User: The target is an addiction module antidote protein of the HigA family, from the Telluria group: MRTRLEEIHPGEILLAEFLQPLGLTISQLAQEIEVGQEVLATVVDRREAITADLAQRLGKRFKVSAQFWLNLQAEYDKRMLLGHLLP

The starting design is a 78-residue minibinder: SFVESSKKFLRYLRQLAFESPEAAAQLALDFIQFAFRVLKEQGKPELLRELARFVREEYGDYAEKYEEYREVIEEALQ

The two are predicted to dock like this:
């Protein structure tokens, strides 16, 4: 019946694979990478996209590339667009 | 657990349709290296080897094609 993967927002990955395993809170990460807590909270809450600036800061903090985050965001955006085009 | 959620994410990445196989391979490798680093730094070598065995099987085609995959996997299995 369903043949497509569920779209995973990059904020879900940030929470489940980065914050939780490292025991980091949103407040702690926000302070470490010098962004507002709301910037991270809205991304984790799937309400906002990861911007290029945030991707750079996350890449540096976690030693993954900024492109890792941007690719996840681009895949999410692409799949959400396709979902709107399908009946 | 981190190992089980990491396996789930890596399976998810296998099913995405990326623009090129090189882009797909690099994105997964970035995460694999991060996950191996986390388990190494936490002093969990048995979990590290478990995840590395999963990567060897799930990403075996990339390990055949890309030398860095083989190197990362073999180091984790030491």
């Amino acid at each position: 019946m369903r043949t497509r993967l569920e779209e995973i927002h990059p904020g879900e990955i940030l929470l489940a694979e980065f914050l939780q395993p490292l025991g980091l809170t949103i407040s702690q990460l926000a302070q470490e990478i010098e962004v507002g807590q709301e910037v991270l909270a809205t991304v984790v809450d799937r309400r906002e996209a990861i911007t290029a600036d945030l991707a750079q800061r996350l890449g540096k903090r976690f030693k993954v590339s900024a492109q890792f985050w941007l690719n996840l965001q681009a895949e999410y955006d692409k799949r959400m667009l396709l979902g709107h085009l399908l009946p | 657990s981190f190992v089980e959620s990491s396996k789930k994410f890596l399976r998810y990445l296998r099913q995405l349709a990326f623009e090129s196989p090189e882009a797909a391979a690099q994105l997964a490798l970035d995460f694999i290296q991060f996950a191996f680093r986390v388990l190494k730094e936490q002093g969990k070598p048995e979990l590290l080897r478990e995840l590395a065995r999963f990567v060897r099987e799930e990403y075996g085609d990339y390990a055949e094609k890309y030398e860095e995959y083989r190197e990362v996997i073999e180091e984790a299995l030491q």

How does it sit?

Model: The structures and binding effects described here are all computed predictions, not measurements. On the binder's first helix, Phe9 packs against target Ile13, Phe68 and Leu72, while Ser5 and Ser6 hydrogen-bond to target Glu17. On its second, Leu27, Phe31 and Phe34 cover a largely hydrophobic surface that includes target Phe18, Leu22 and Phe68. This design is the first reference.

User: What does Q15N do in the first round?

Model: It is predicted to be neutral. Binder Gln15 grazes target Leu5, and the shorter Asn packs against it. Binder Ala17 loses its backbone hydrogen bond to target Lys78, apparently at little cost. The reference stays.

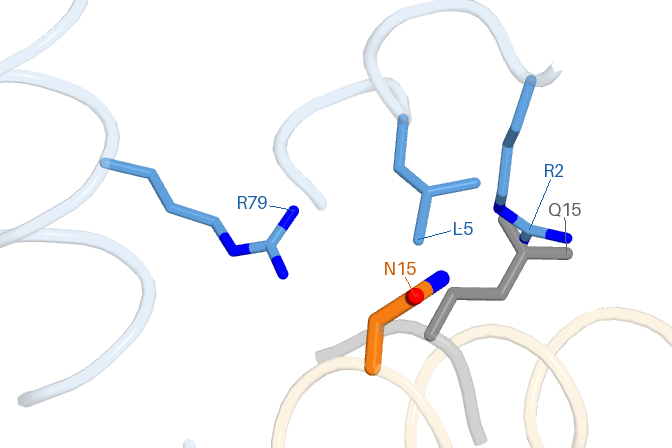
Q15N near target Arg2, Leu5 and Arg79, with the old side chain gray, the new one orange and target residues blue. The close-ups each come from a single predicted structure, whose polar contacts are dashed; the text goes by what most predictions agree on, which may be fewer bonds.

User: And F34M?

Model: Predicted affinity falls. Binder Phe34 touches target Phe18, Leu22, Phe62 and Val64, whereas Met reaches only Phe18 and Val64. A broad ring probably fills this patch better than a thin chain. Several hydrogen bonds also disappear, despite a new salt bridge from binder Glu19 to target Arg79.

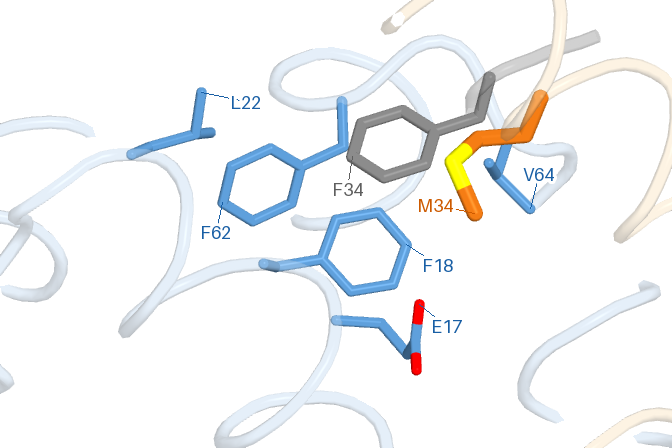
F34M with target Phe18, Leu22, Phe62 and Val64.

User: What about L16Q?

Model: The mutation is predicted to be deleterious. Binder Leu16 packs against target Glu75 and Arg79. Gln keeps the former contact and hydrogen-bonds to the latter, but that may not replace nonpolar packing along the arginine's carbon stem.

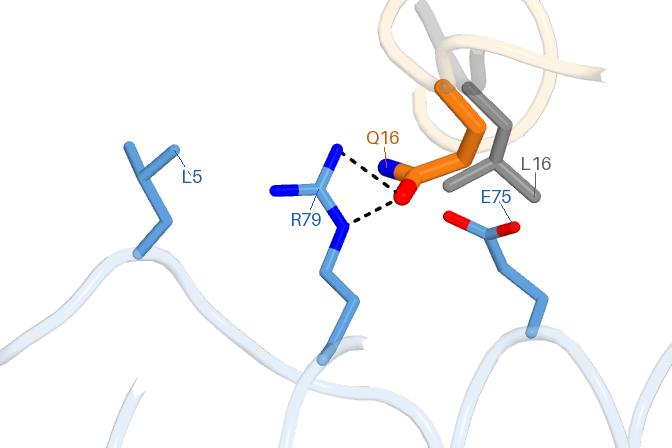
L16Q with target Leu5, Glu75 and Arg79.

User: Next come F9E, D30Q and F31Y together.

Model: Predicted affinity falls sharply. No reliable pose emerges, so the new contacts are unknown. In the reference, binder Phe9 and Phe31 both touch target Phe68, and Asp30 bonds to target Ser65. Burying a charge or hydroxyl among hydrophobic residues could be costly, but no mutation is isolated.

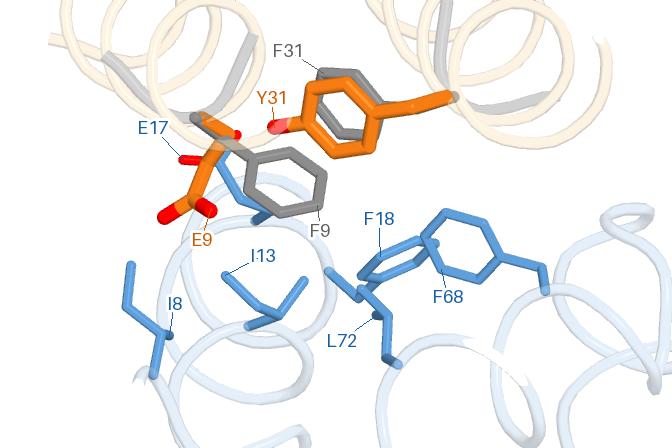
F9E and F31Y laid onto the reference pose, near target Ile13, Phe18, Phe68 and Leu72.

User: How do L13I, D30P and F34L fare?

Model: This variant is predicted to bind more weakly. Binder Ile13 has no stable contact, Pro30 trades the bond to target Ser65 for packing on target Phe68, and Leu34 retains only target Phe18. Proline may also strain the helix, though the causes cannot be separated.

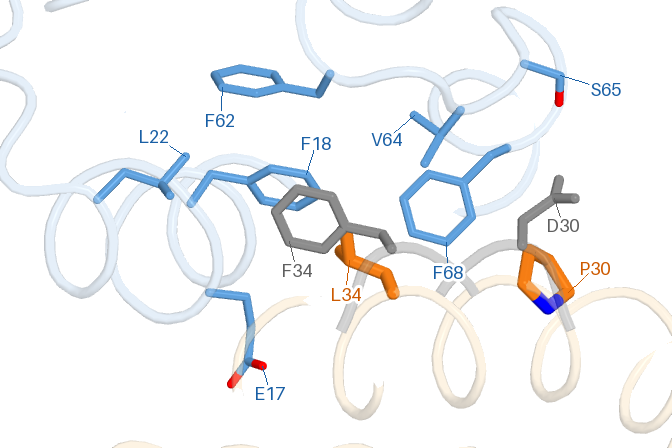
F34L and D30P with target Phe18, Leu22, Phe62, Ser65 and Phe68.

User: What happens with Y12K?

Model: It is predicted to be harmless, without improving on the reference. Binder Tyr12 packs on target Ile8 and hydrogen-bonds to its backbone. Lys loses the bond but keeps the packing, presumably through its long carbon chain, and binder Phe9 now touches Ile8 too.

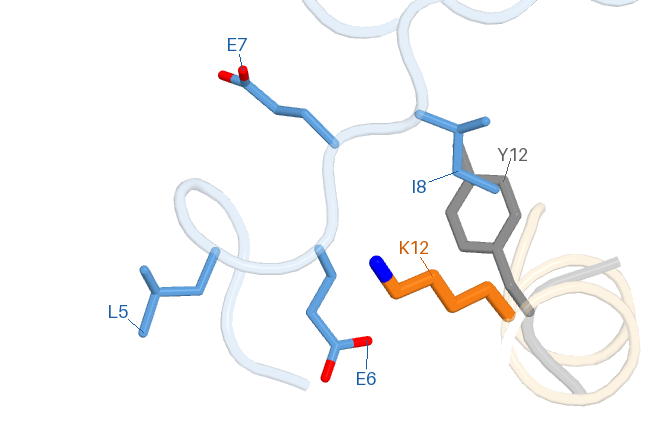
Y12K beside target Leu5, Glu6, Glu7 and Ile8.

User: And L13M?

Model: Predicted affinity is about unchanged. Binder Leu13 only brushes target Leu72, and Met makes no lasting contact, so there seems little to lose.

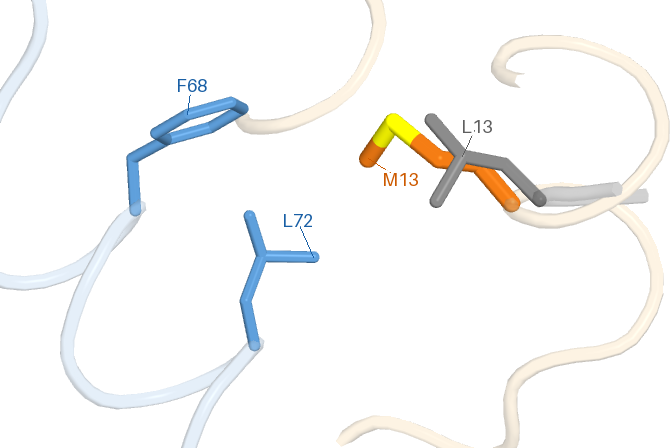
L13M near target Phe68 and Leu72.

User: What about S5L, F9Q and F18V?

Model: Together they are predicted to be strongly deleterious. The model finds no dependable pose. Leu cannot make binder Ser5's bond to target Glu17, Val is smaller than the binder ring that lay on target Glu75, and Gln puts a polar group in binder Phe9's hydrophobic site. Any of these could contribute.

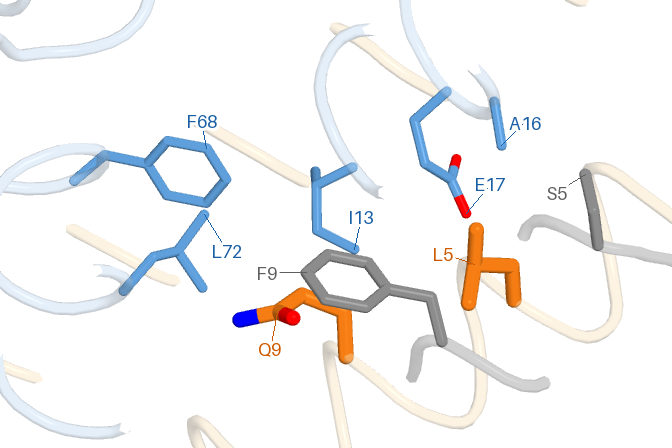
F9Q and S5L with target Ile13, Glu17, Phe68 and Leu72.

User: How about Y12M, F34K and R37W?

Model: The combination is predicted to bind far more weakly. Binder Met12 keeps only the packing on target Ile8. Lys34 brings a charge to the hydrophobic patch and loses target Leu22 and Phe62. Trp37 reaches Leu22 but gives up arginine's bond to the Phe62 backbone. The buried charge is a plausible, unproven cause.

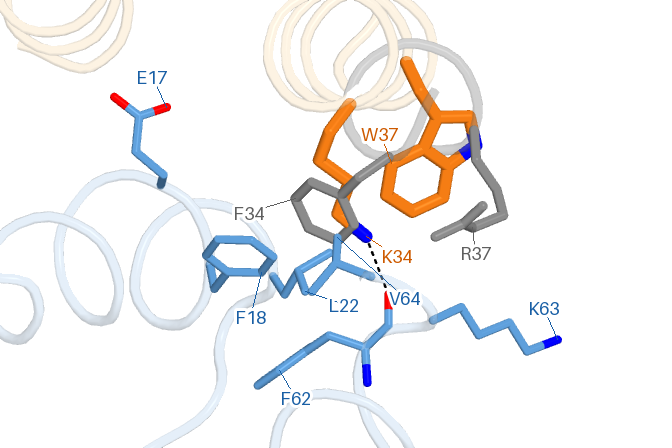
F34K and R37W with target Phe18, Leu22, Phe62 and Val64.

User: What does R37Y do alone?

Model: It is predicted to be harmful. Binder Arg37 hydrogen-bonds to the backbone of target Phe62, while Tyr finds no persistent contact. A long, flexible donor probably reaches that carbonyl more easily than a rigid ring.

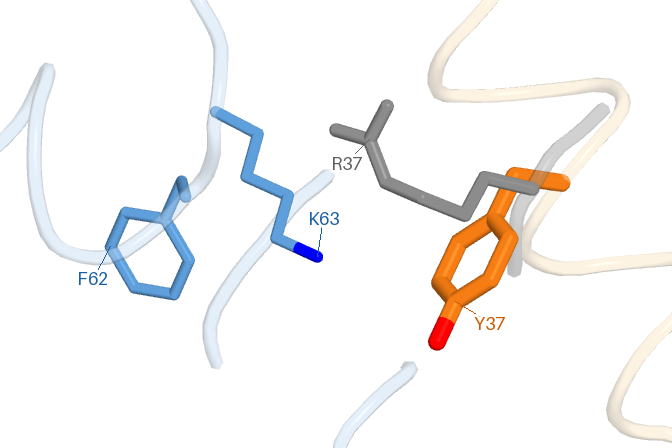
R37Y near target Phe62 and Lys63.

User: And S6K, Y12I and A17Q?

Model: Predicted affinity falls. Binder Lys6 forms a salt bridge with target Glu17 and bonds to its backbone. However, Ile12, though packing on target Leu5 and Ile8, lacks tyrosine's hydrogen bond, and binder Gln17 loses the link to target Lys78. A new salt bridge does not guarantee a net gain.

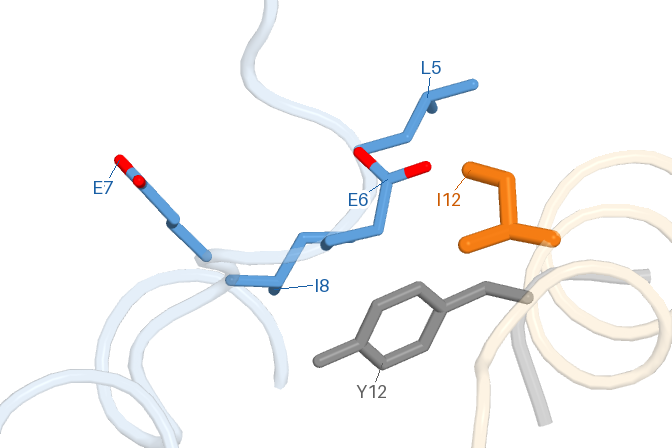
Y12I beside target Leu5, Glu6, Glu7 and Ile8.

User: What about F34L by itself?

Model: The design is predicted to bind more weakly. Like Met, binder Leu34 touches target Phe18 and Val64 but misses Leu22 and Phe62, and the bonds to target Ser65 and Lys78 are lost. Hydrophobicity alone seems insufficient without the ring's size and shape.

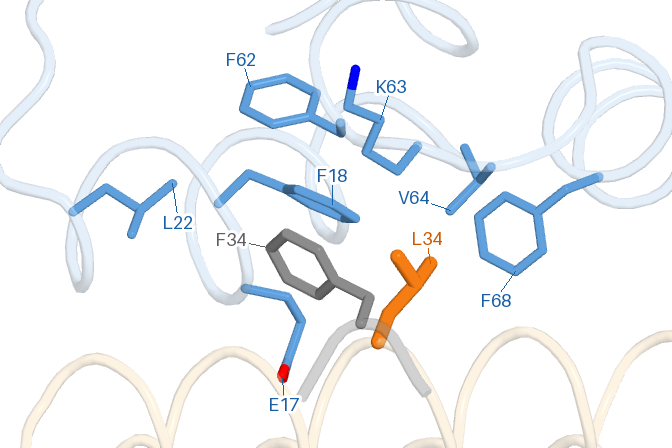
F34L with target Phe18, Leu22, Phe62 and Val64.

User: What does D30E do?

Model: It is predicted to be beneficial. Binder Asp30 hydrogen-bonds to target Ser65. Glu, longer by a methylene, bonds to both that side chain and its backbone, and packs against Ser65 and target Phe68. The extra reach likely explains the gain, and this becomes the reference.

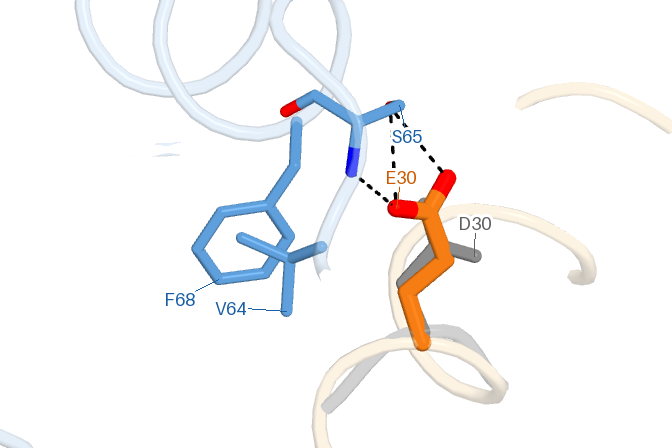
D30E with target Val64, Ser65 and Phe68.

User: And Y12F on that reference?

Model: Predicted affinity falls. Here binder Tyr12 packs on target Leu5 and Ile8, while Phe keeps only Ile8. Lys also lacks the hydroxyl and was tolerated in the earlier reference, so the contacts do not fully explain this result. Tyr stays.

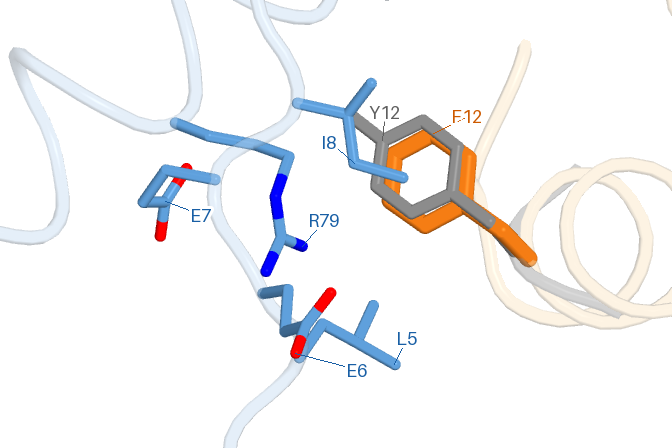
Y12F with target Leu5, Glu6, Glu7 and Ile8.

User: What about F9P, F18W and L27V?

Model: They are predicted to be very harmful together. Binder Pro9 touches target Glu17 but abandons Ile13, Phe68 and Leu72. Binder Trp18 adds target Asn71, and Val27 keeps leucine's partners. Losing the Phe9 ring and disturbing its helix is the likeliest cause, though not an isolated one.

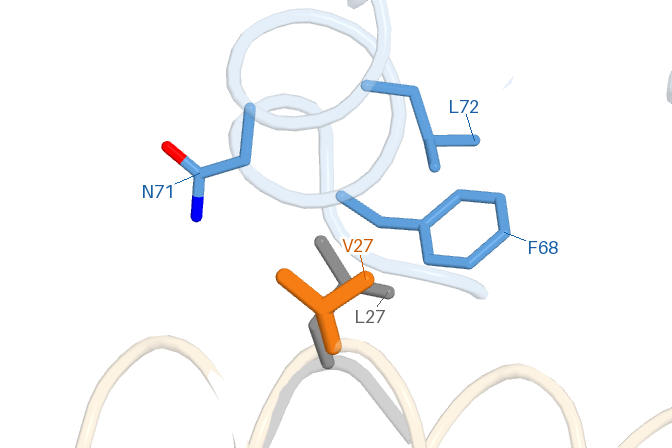
L27V with target Phe68, Asn71 and Leu72.

User: How does S6A fare?

Model: Predicted affinity rises. Binder Ser6 hydrogen-bonds to target Glu17, which Ala only skims. Elsewhere, binder Tyr12 gains a bond to the backbone of target Glu6, and binder Gln15 and Val38 pack on target Leu5 and Leu22, respectively. Alanine favors helices and may help the binder settle. This is the new reference.

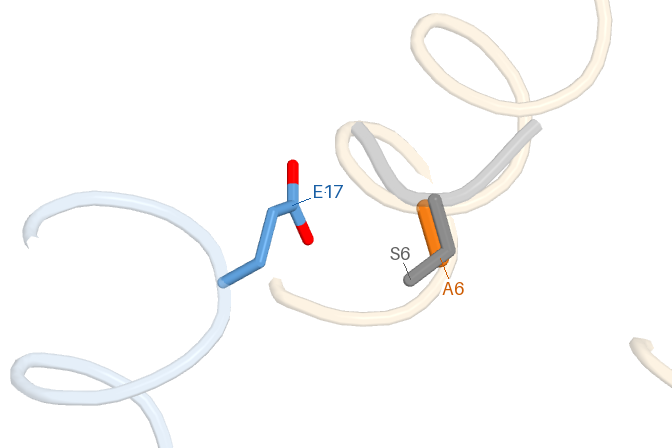
S6A beside target Glu17.

User: And F2W, Q15E and L27I?

Model: The set is predicted to be helpful and becomes the reference. Binder Trp2 keeps phenylalanine's packing on target Glu17 and Pro21 and adds hydrogen bonding to Glu17, which its indole NH allows. Glu15 only grazes target Arg2 and Leu5, and Ile27 retains target Phe68, Asn71 and Leu72. Trp2 shows the clearest change, but the credit belongs to the group.

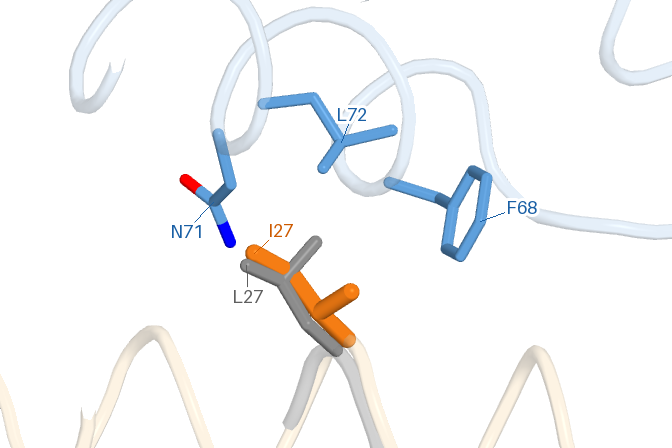
L27I with target Phe68, Asn71 and Leu72.

User: Which design is best overall?

Model: That one, carrying F2W, S6A, Q15E, L27I and D30E. It has a confidently modelled interface and is predicted to bind far more tightly than the start.

Its sequence is: SWVESAKKFLRYLRELAFESPEAAAQIALEFIQFAFRVLKEQGKPELLRELARFVREEYGDYAEKYEEYREVIEEALQ

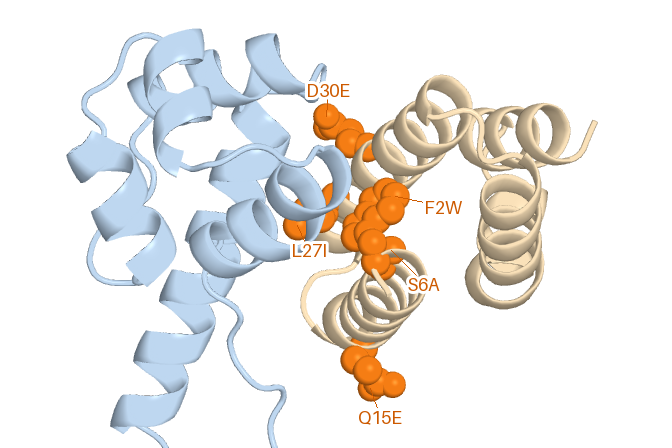
The final complex, with the target pale blue, the binder pale orange and side chains that differ from the start as orange spheres.

User: So what does this target want from a binder?

Model: The predictions favor a hydrophobic center with well-placed polar groups around it. Binder Phe34 suits the patch around target Phe18, Leu22 and Phe62. Binder Phe9, Phe31 and Leu or Ile at 27 cover the surface around target Phe68 and Leu72, though these were changed only in combinations.

Around them, the favored binder residues are Glu30 reaching target Ser65, Arg37 bonding to the target backbone, nonpolar Leu16, small Ala6, Tyr12 against target Leu5 and Ile8, and possibly Trp2 beside target Glu17. Binder positions 13 and 15 look tolerant.

The predictions argue against Met or Leu at 34, Tyr at 37, Gln at 16 and Phe at 12. Less directly, they also warn against charged or polar replacements for the central rings, and against proline in either contact helix.